Side chains at the interface of a nanobody and a prephenate dehydratase

The target, prephenate dehydratase from an unclassified Prevotella, possibly a single domain of it: MCDPWNADSLRDLHQVDKASLVFAVPHEEGQLSQILSIFSFYKINLTKIQSLPIIGREWEYLFYVDVTYNDYIRYRQSIDAVRPLTKALKILGEYVAKN

The starting binder, a nanobody of 118 residues: QVKLEESGGGLVQAGGSLRLSCAASGSTSNIIRIGWFRQAPGKEREFVADIVPDLELTYYADSVKGRFTIYRDNYKNTVYLQMNSLKPEDTAVYYCNAIILGTNTIYWGQGTQVTVSS

Backbone model:
């Protein structure tokens, strides 16, 4: 009996508060700024960002980012909102911050 | 340190096919891009194709689109370039390269010769 919205899946990830992401975007005016604004709206804190140009496509960039968040559901909502602005996006990992 | 080893080059008639391999060894977990460049005698090294493994995105030079395909073996640190419908102008030394996350260090292989005869 599987429900795509089952509570066990959400509960298992409730303890994580950090993530590492990679996404590719066209280097167009405002595209990255729009993505960052979405993260800010969802209260997602970017702690690291590294950009790399894609060889052969001067106008496309890869972004490797680390984020922290207080609410796993809001964090995943932010990913859903950002994904359409990217050519591709992948969550590399979700972690628990150590105190 | 990453080491790249190309293979699969050779002599082939126009219209034929070859598959190049680039095997990566060493500290390969940080490779963010791996791809192919080529250099014909008397010309500058030019981009052919690359792949971003984390996103499975591929990119091609206009001169090879539709004829060449880059893909990765998930069980090996090996990237392949399938070259179909080869033309004499594809004759070159083909080099594999890789870019490492963080340092952006670029590693190059020693190259493999591809010769396409008329």

The site is a largely hydrophobic surface of target strands, including V22, F23, A24, L52, L62, Y64, A88, L89 and L92, with an adjoining loop from I54 to R57. All three CDRs reach it, along with binder framework residues F37 and F47. Numbering runs sequentially along each chain and follows no antibody scheme. Every structure and outcome here is a computed prediction, with no experimental confirmation.

Each variant is compared with the parent sequence, meaning the best design so far. Substitutions are always in the binder, and they carry forward only when the variant becomes the parent.

We begin with D54N and L55Y in CDR2. Binder D54 hydrogen-bonds to target Y64 and touches L92, while binder L55 lies against target V22, F23, A24, A88 and L89. Predicted affinity falls sharply. No reliable pose emerges, so there are no new contacts to read. Tyrosine may be too bulky for the leucine's place, although the loss of the aspartate could also matter.

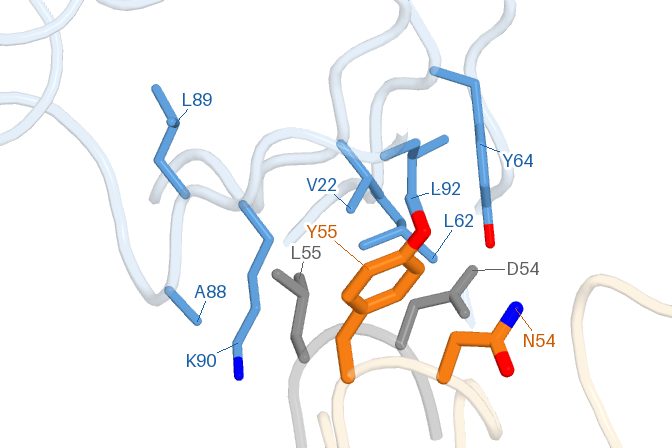
L55Y and D54N near target V22, Y64, A88 and L92, with old side chains in gray, new ones in orange and target residues in blue. Only one of the repeated predictions is pictured each time, with dashes for its possible hydrogen bonds; the text goes by what most predictions agree on, which may be fewer bonds.

Next come I34M in CDR1 and T105Q in CDR3, where neither original residue has a lasting contact with the target. The model suggests that affinity stays about where it was. The new side chains also make no lasting contact, which probably explains the tolerance, though binder R33 stops packing on target I55.

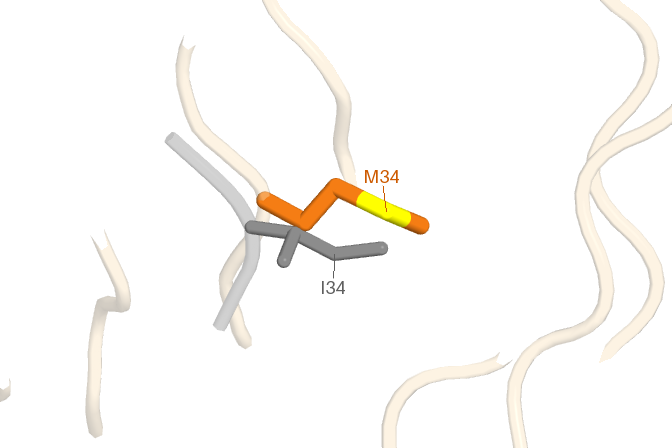
I34M, with no target residue near enough to be drawn.

Consider R33F with L55I. Binder R33 hydrogen-bonds to the backbone of target P53 and rests on I54 and I55, and binder L55 occupies the patch around target V22. The pair is likely a major setback for predicted binding, and the complex cannot be placed with confidence. Isoleucine branches closer to the backbone than leucine and may fit the patch poorly, but phenylalanine also gives up a side-chain hydrogen bond.

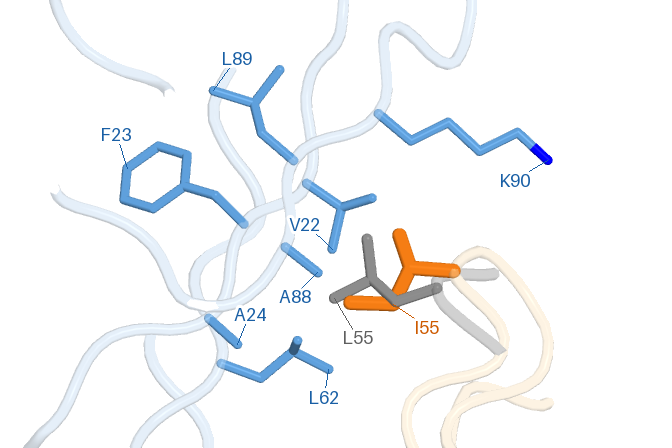
L55I beside target V22, F23, A24, A88 and L89.

V52I and D54F both alter CDR2, where binder V52 touches target L62 and binder D54 bonds to target Y64. Predicted affinity worsens. The isoleucine still touches target L62 and the phenylalanine reaches target L92, but the hydrogen bond is gone. That loss is the likelier cause, since a phenyl ring cannot accept a bond from the tyrosine hydroxyl as a carboxylate does.

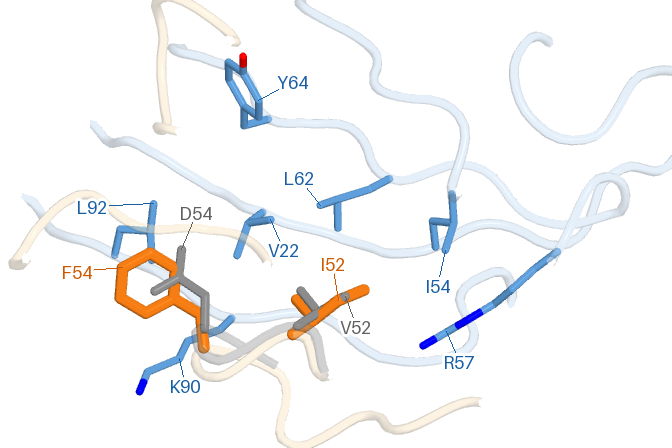
D54F and V52I among target L62, Y64 and L92.

Now take R33I with L55Y, replacing the arginine on the target loop and the leucine on the V22 patch. The model puts affinity far below the parent's and offers no dependable pose. L55Y has now fared badly with two different partners, which points toward the tyrosine without isolating it.

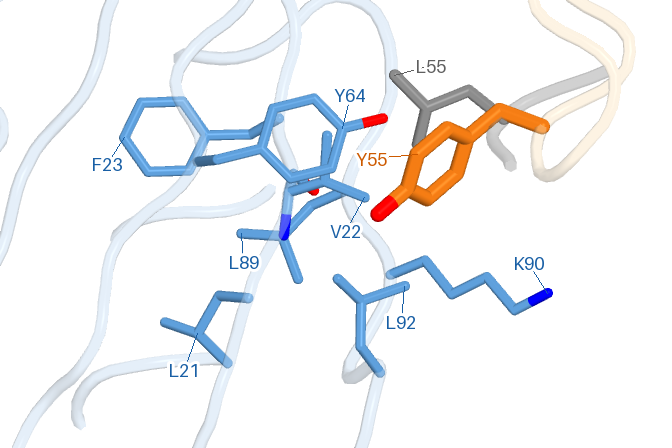
L55Y, overlaid on the parent's pose, near target V22, F23, L89 and L92.

Another variant combines L55R and Y59S. Besides the leucine's hydrophobic contacts, this involves binder Y59, which lies on target I54 and R57 and hydrogen-bonds to E60. A large loss of binding is predicted, and the pose is uncertain. Arginine would bring a charge into a nonpolar patch, and serine is probably too short to do the tyrosine's work.

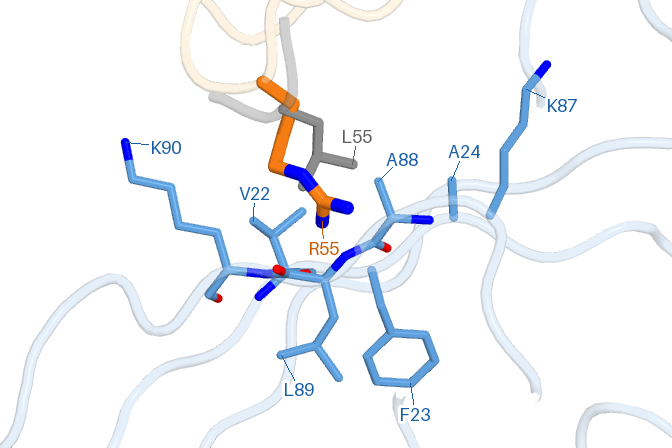
L55R, overlaid on the parent's pose, near target V22, A24, K87 and A88.

L55M comes with L101H, which replaces a CDR3 leucine resting on target Y64. Predicted affinity drops steeply, again without a trustworthy pose. Methionine is hydrophobic but longer and more flexible than leucine, and histidine is more polar, so either could disturb a close fit.

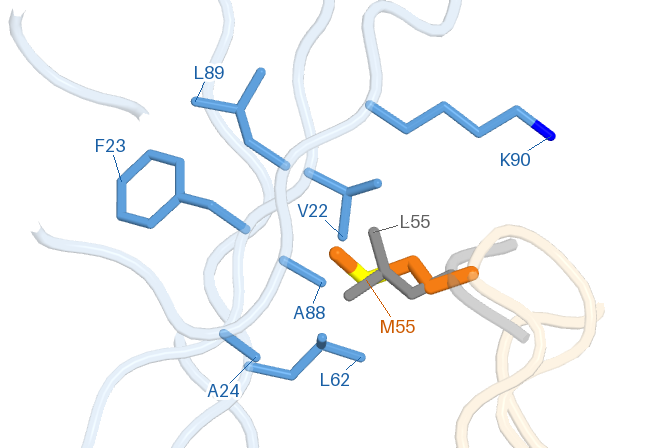
L55M beside target V22, F23, A24 and L89.

In CDR1 we try I32V and R33N. Binder I32 touches target L52 and Y64, and binder R33 holds the backbone of target P53. The model suggests higher affinity, and this variant becomes the parent sequence. The valine keeps both contacts and adds target L62, whereas the asparagine only grazes target I54 and I55. Binder D50 gains a salt bridge to target R57 and binder I106 meets target I55, while a few contacts lapse, including the bond from binder N104 to target Q50. Smaller side chains may let the surfaces settle together differently, though neither substitution can be credited alone.

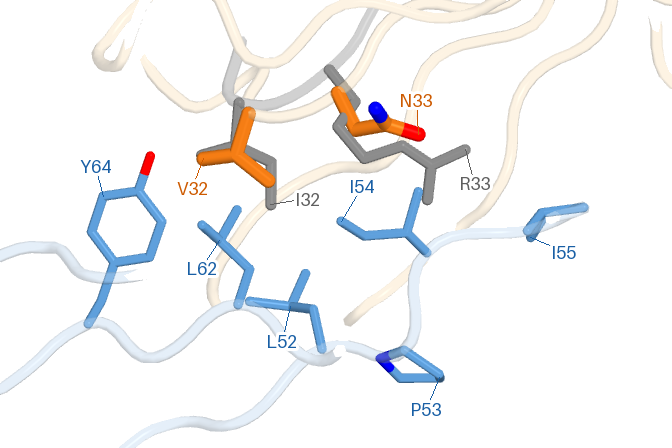
I32V and R33N with target L52, P53, I54, I55, L62 and Y64.

V52I returns, now with I99L. Binder V52 touches target L62, and binder I99, in CDR3, touches target L52 and I55. This is likely an improvement in predicted binding, and both substitutions carry forward. Binder I52 stays on target L62, and binder L99 keeps only target L52. Binder L55 gains contact with target A24, while binder V32 leaves target L52. The contacts do not clearly explain the gain, but the result supports suspecting D54F in the earlier pairing.

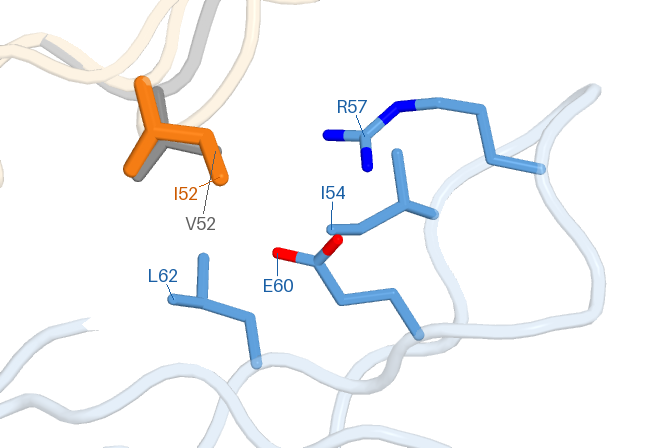
V52I near target I54, R57, E60 and L62.

Next are L57E and L101I. Binder L57 rests on target A88, and binder L101 on target Q50, L52 and Y64. Predicted affinity declines. The isoleucine keeps the same partners, while the glutamate leaves target A88 and forms a salt bridge with target R57, close to the negative target E60. Repulsion and lost packing plausibly outweigh the bridge: a new charge has to suit all its neighbors.

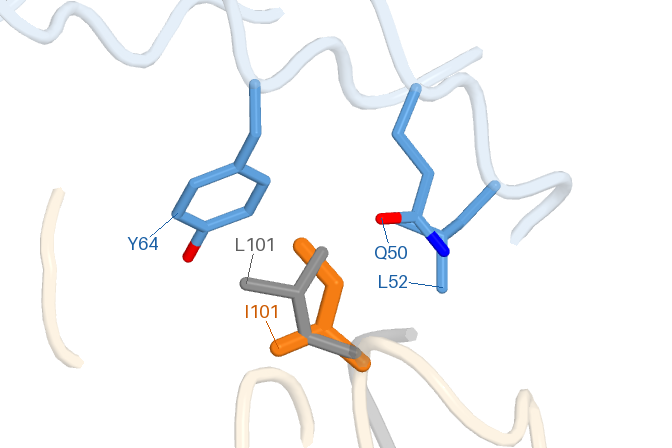
L101I against target Q50, L52 and Y64.

V32I and I106T act on a binder valine touching target L62 and Y64 and a binder isoleucine touching target I55. The model suggests much lower affinity. Binder I32 trades target L62 for L52, the threonine hardly reaches target I55, and binder L99 loses target L52. The extra bulk at binder position 32 may displace its neighbors, or the weakened contact at 106 may be responsible.

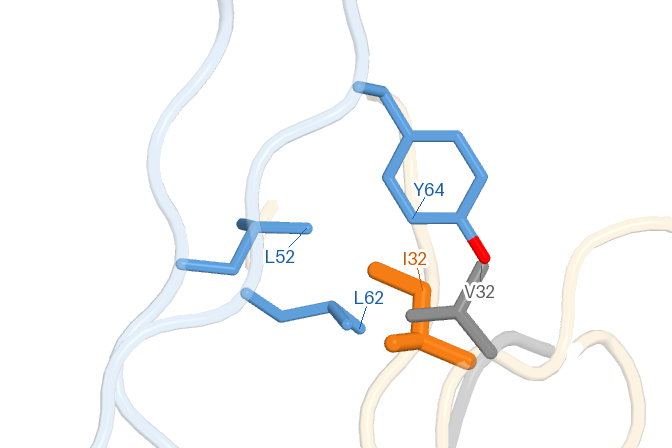
V32I beside target L52, L62 and Y64.

Now I52S is paired with L55Y. Binder I52 sits on target L62, and binder L55 covers its usual patch, now including target K90. The pair is likely a severe setback for predicted binding, with no credible pose. Serine offers little surface to a leucine, and the tyrosine remains under suspicion.

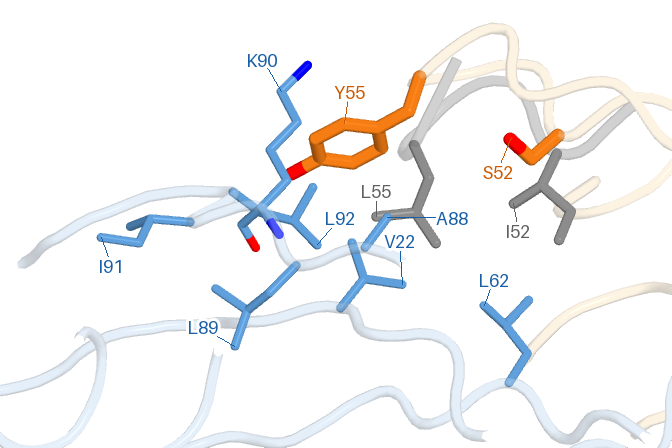
L55Y and I52S, overlaid on the parent's pose, near target V22, L62, A88 and L92.

L101Q and I106F change CDR3, where binder L101 touches target Q50, L52 and Y64 and binder I106 touches target I55. Predicted affinity is greatly reduced. The glutamine hydrogen-bonds to target Q50 and keeps Y64 but loses L52, while the phenylalanine stays on target I55. A polar bond may be a poor exchange for hydrophobic packing here, although the larger ring could contribute.

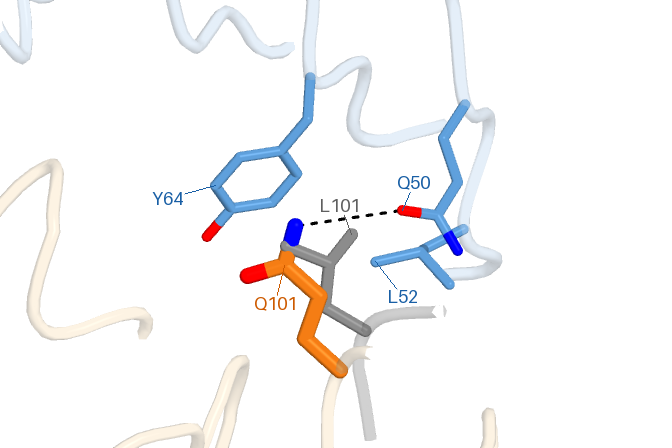
L101Q with target Q50, L52 and Y64.

Consider N33Y and T103S, at binder residues that only brush target I54 and Q50, respectively. The model leaves affinity about unchanged, and the parent stays. The tyrosine packs against target I54 and I55, the serine makes no lasting contact, and binder N104 loses a hydrogen bond to the backbone of target S51. Gains and losses may simply cancel.

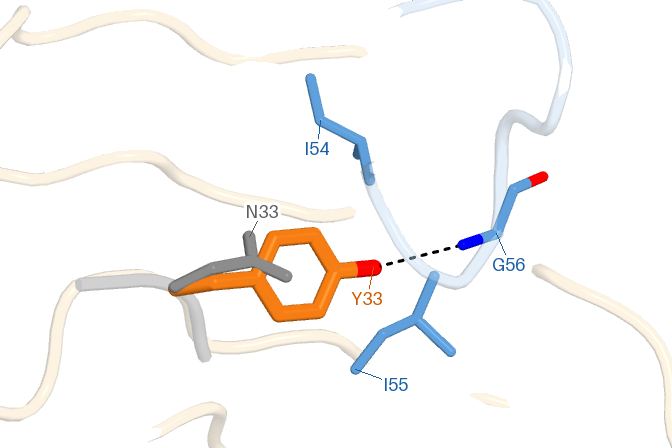
N33Y beside target I54, I55 and G56.

L57I and I106K replace the binder residues on target A88 and I55, respectively. For predicted binding this is likely a wash, so neither is kept. The isoleucine preserves the contact with target A88, the lysine scarcely meets target I55, and binder N33 gains a bond to that residue's backbone. Packing from binder position 106 thus seems dispensable, which shifts suspicion toward V32I and L101Q in the earlier pairs.

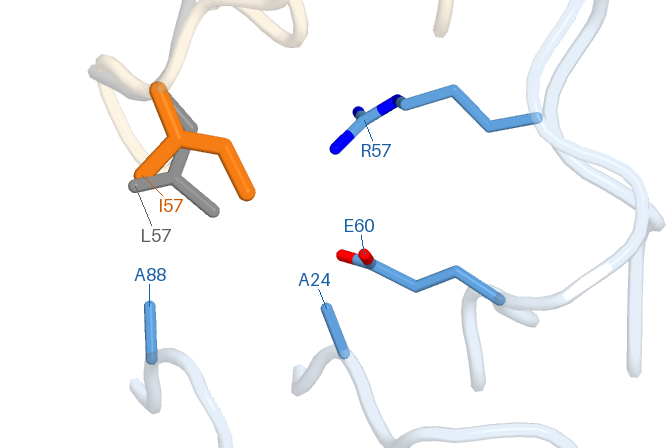
L57I near target A24, R57, E60 and A88.

D54Y and L55M replace the binder aspartate bonded to target Y64 and the leucine on the V22 patch. Predicted affinity falls a long way, and no pose is convincing. The result fits the earlier trouble with both a ring at binder position 54 and methionine at 55, without separating them.

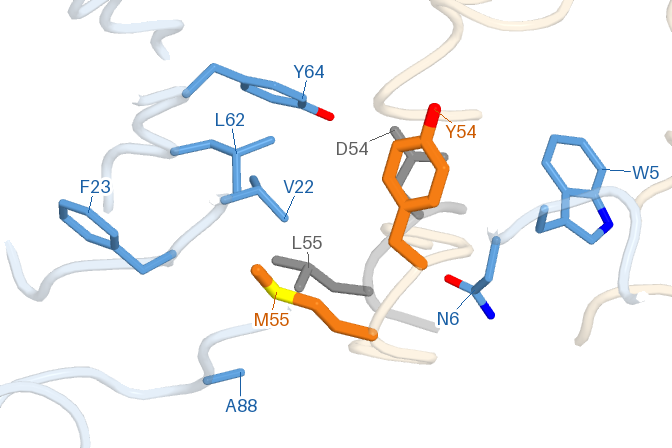
L55M and D54Y near target V22, F23, L62 and Y64.

Take D50N with I100L. Binder D50, in CDR2, forms the salt bridge with target R57, and binder I100 just brushes target L52. The model suggests higher affinity, and this variant becomes the parent. Binder N50 gives up the bridge, packs on target I55 and hydrogen-bonds to its backbone. Binder N33 now bonds to the backbones of target P53 and I55. Since binder L100 has no lasting contact, this network of amides along the loop is the likelier source of the gain.

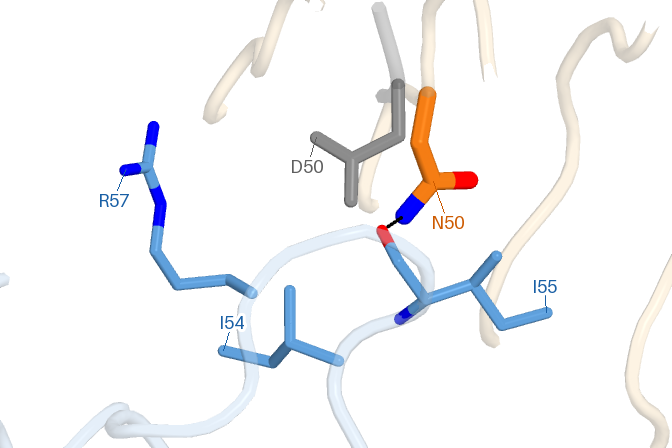
D50N beside target I54, I55 and R57.

V32L and D54W enlarge binder V32, now on target L52 and Y64, and binder D54, bonded to target Y64. This is likely a setback for predicted binding. The leucine keeps only target L52. The tryptophan touches target V22, Y64 and L92 but lacks the hydrogen bond, and binder L101 and N104 both lose target Q50. As with phenylalanine, added surface seems not to replace the aspartate's bond, though the leucine may share the blame.

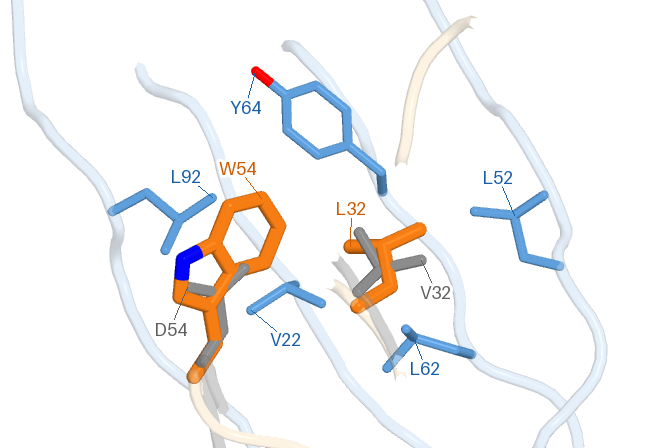
D54W and V32L among target V22, L52, L62, Y64 and L92.

V32I and N50D restore two starting residues, in place of the valine on target L52 and Y64 and the asparagine bonded to target I55. Predicted affinity worsens greatly. The isoleucine adds target L62 and the salt bridge to target R57 returns, but both binder positions 33 and 50 lose their bonds to the loop backbone. That network appears more valuable than the bridge, although V32I has now appeared in two large losses and may contribute as well.

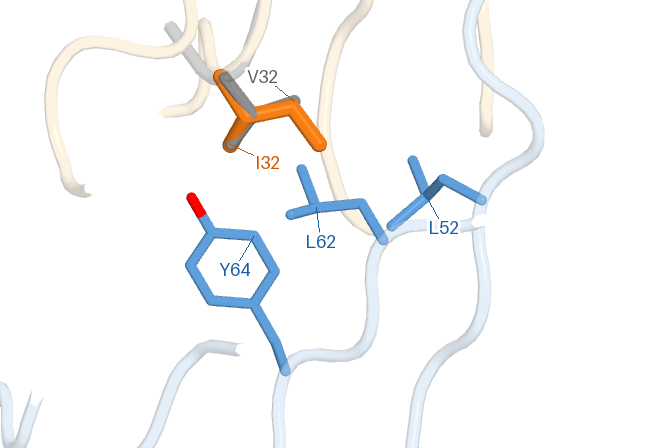
V32I against target L52, L62 and Y64.

The best design overall carries I32V, R33N, D50N, V52I, I99L and I100L. It has a confidently modelled interface and is predicted to bind far better than the start.

Its sequence is: QVKLEESGGGLVQAGGSLRLSCAASGSTSNIVNIGWFRQAPGKEREFVANIIPDLELTYYADSVKGRFTIYRDNYKNTVYLQMNSLKPEDTAVYYCNALLLGTNTIYWGQGTQVTVSS

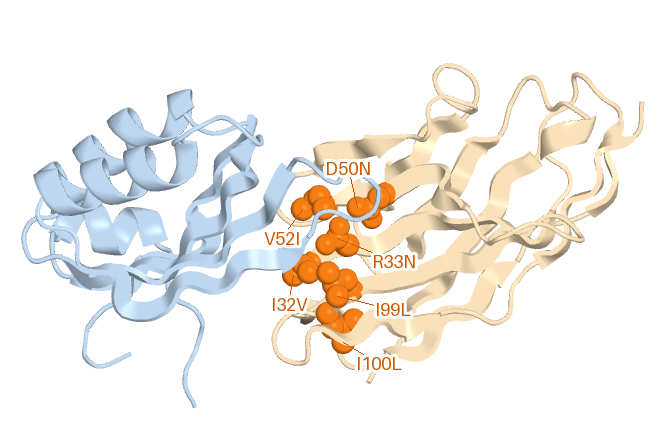
The final complex, with the target in pale blue, the binder in pale orange and side chains that differ from the start as orange spheres.

What does this target want? The predictions favor leucine at binder position 55, on the patch formed by target V22, F23, A24, A88, L89 and K90. Every variant with tyrosine, isoleucine, arginine or methionine there loses its pose, though each also carries a second substitution. Beside it they favor aspartate at binder position 54, hydrogen-bonded to target Y64, over an aromatic ring.

Around target L52, L62 and Y64, they favor aliphatic side chains of particular sizes: valine at binder position 32, isoleucine at 52, and leucine at 99 and 101. Along the target loop, they favor asparagines at binder positions 33 and 50, bonded to the backbone of target P53 and I55. Binder F37, F47 and Y59 also pack on that loop, and binder N104 bonds to target Q50. Binder position 57 suits leucine or isoleucine against target A88, while positions 34, 103, 105 and 106 appear more forgiving.

The predictions argue against enlarging binder position 32, making 101 polar, or placing acids at 50 or 57 for the sake of a salt bridge to target R57. Because the substitutions come in pairs, these preferences are inferences, and together they favor close hydrophobic fit supported by well-placed hydrogen bonds.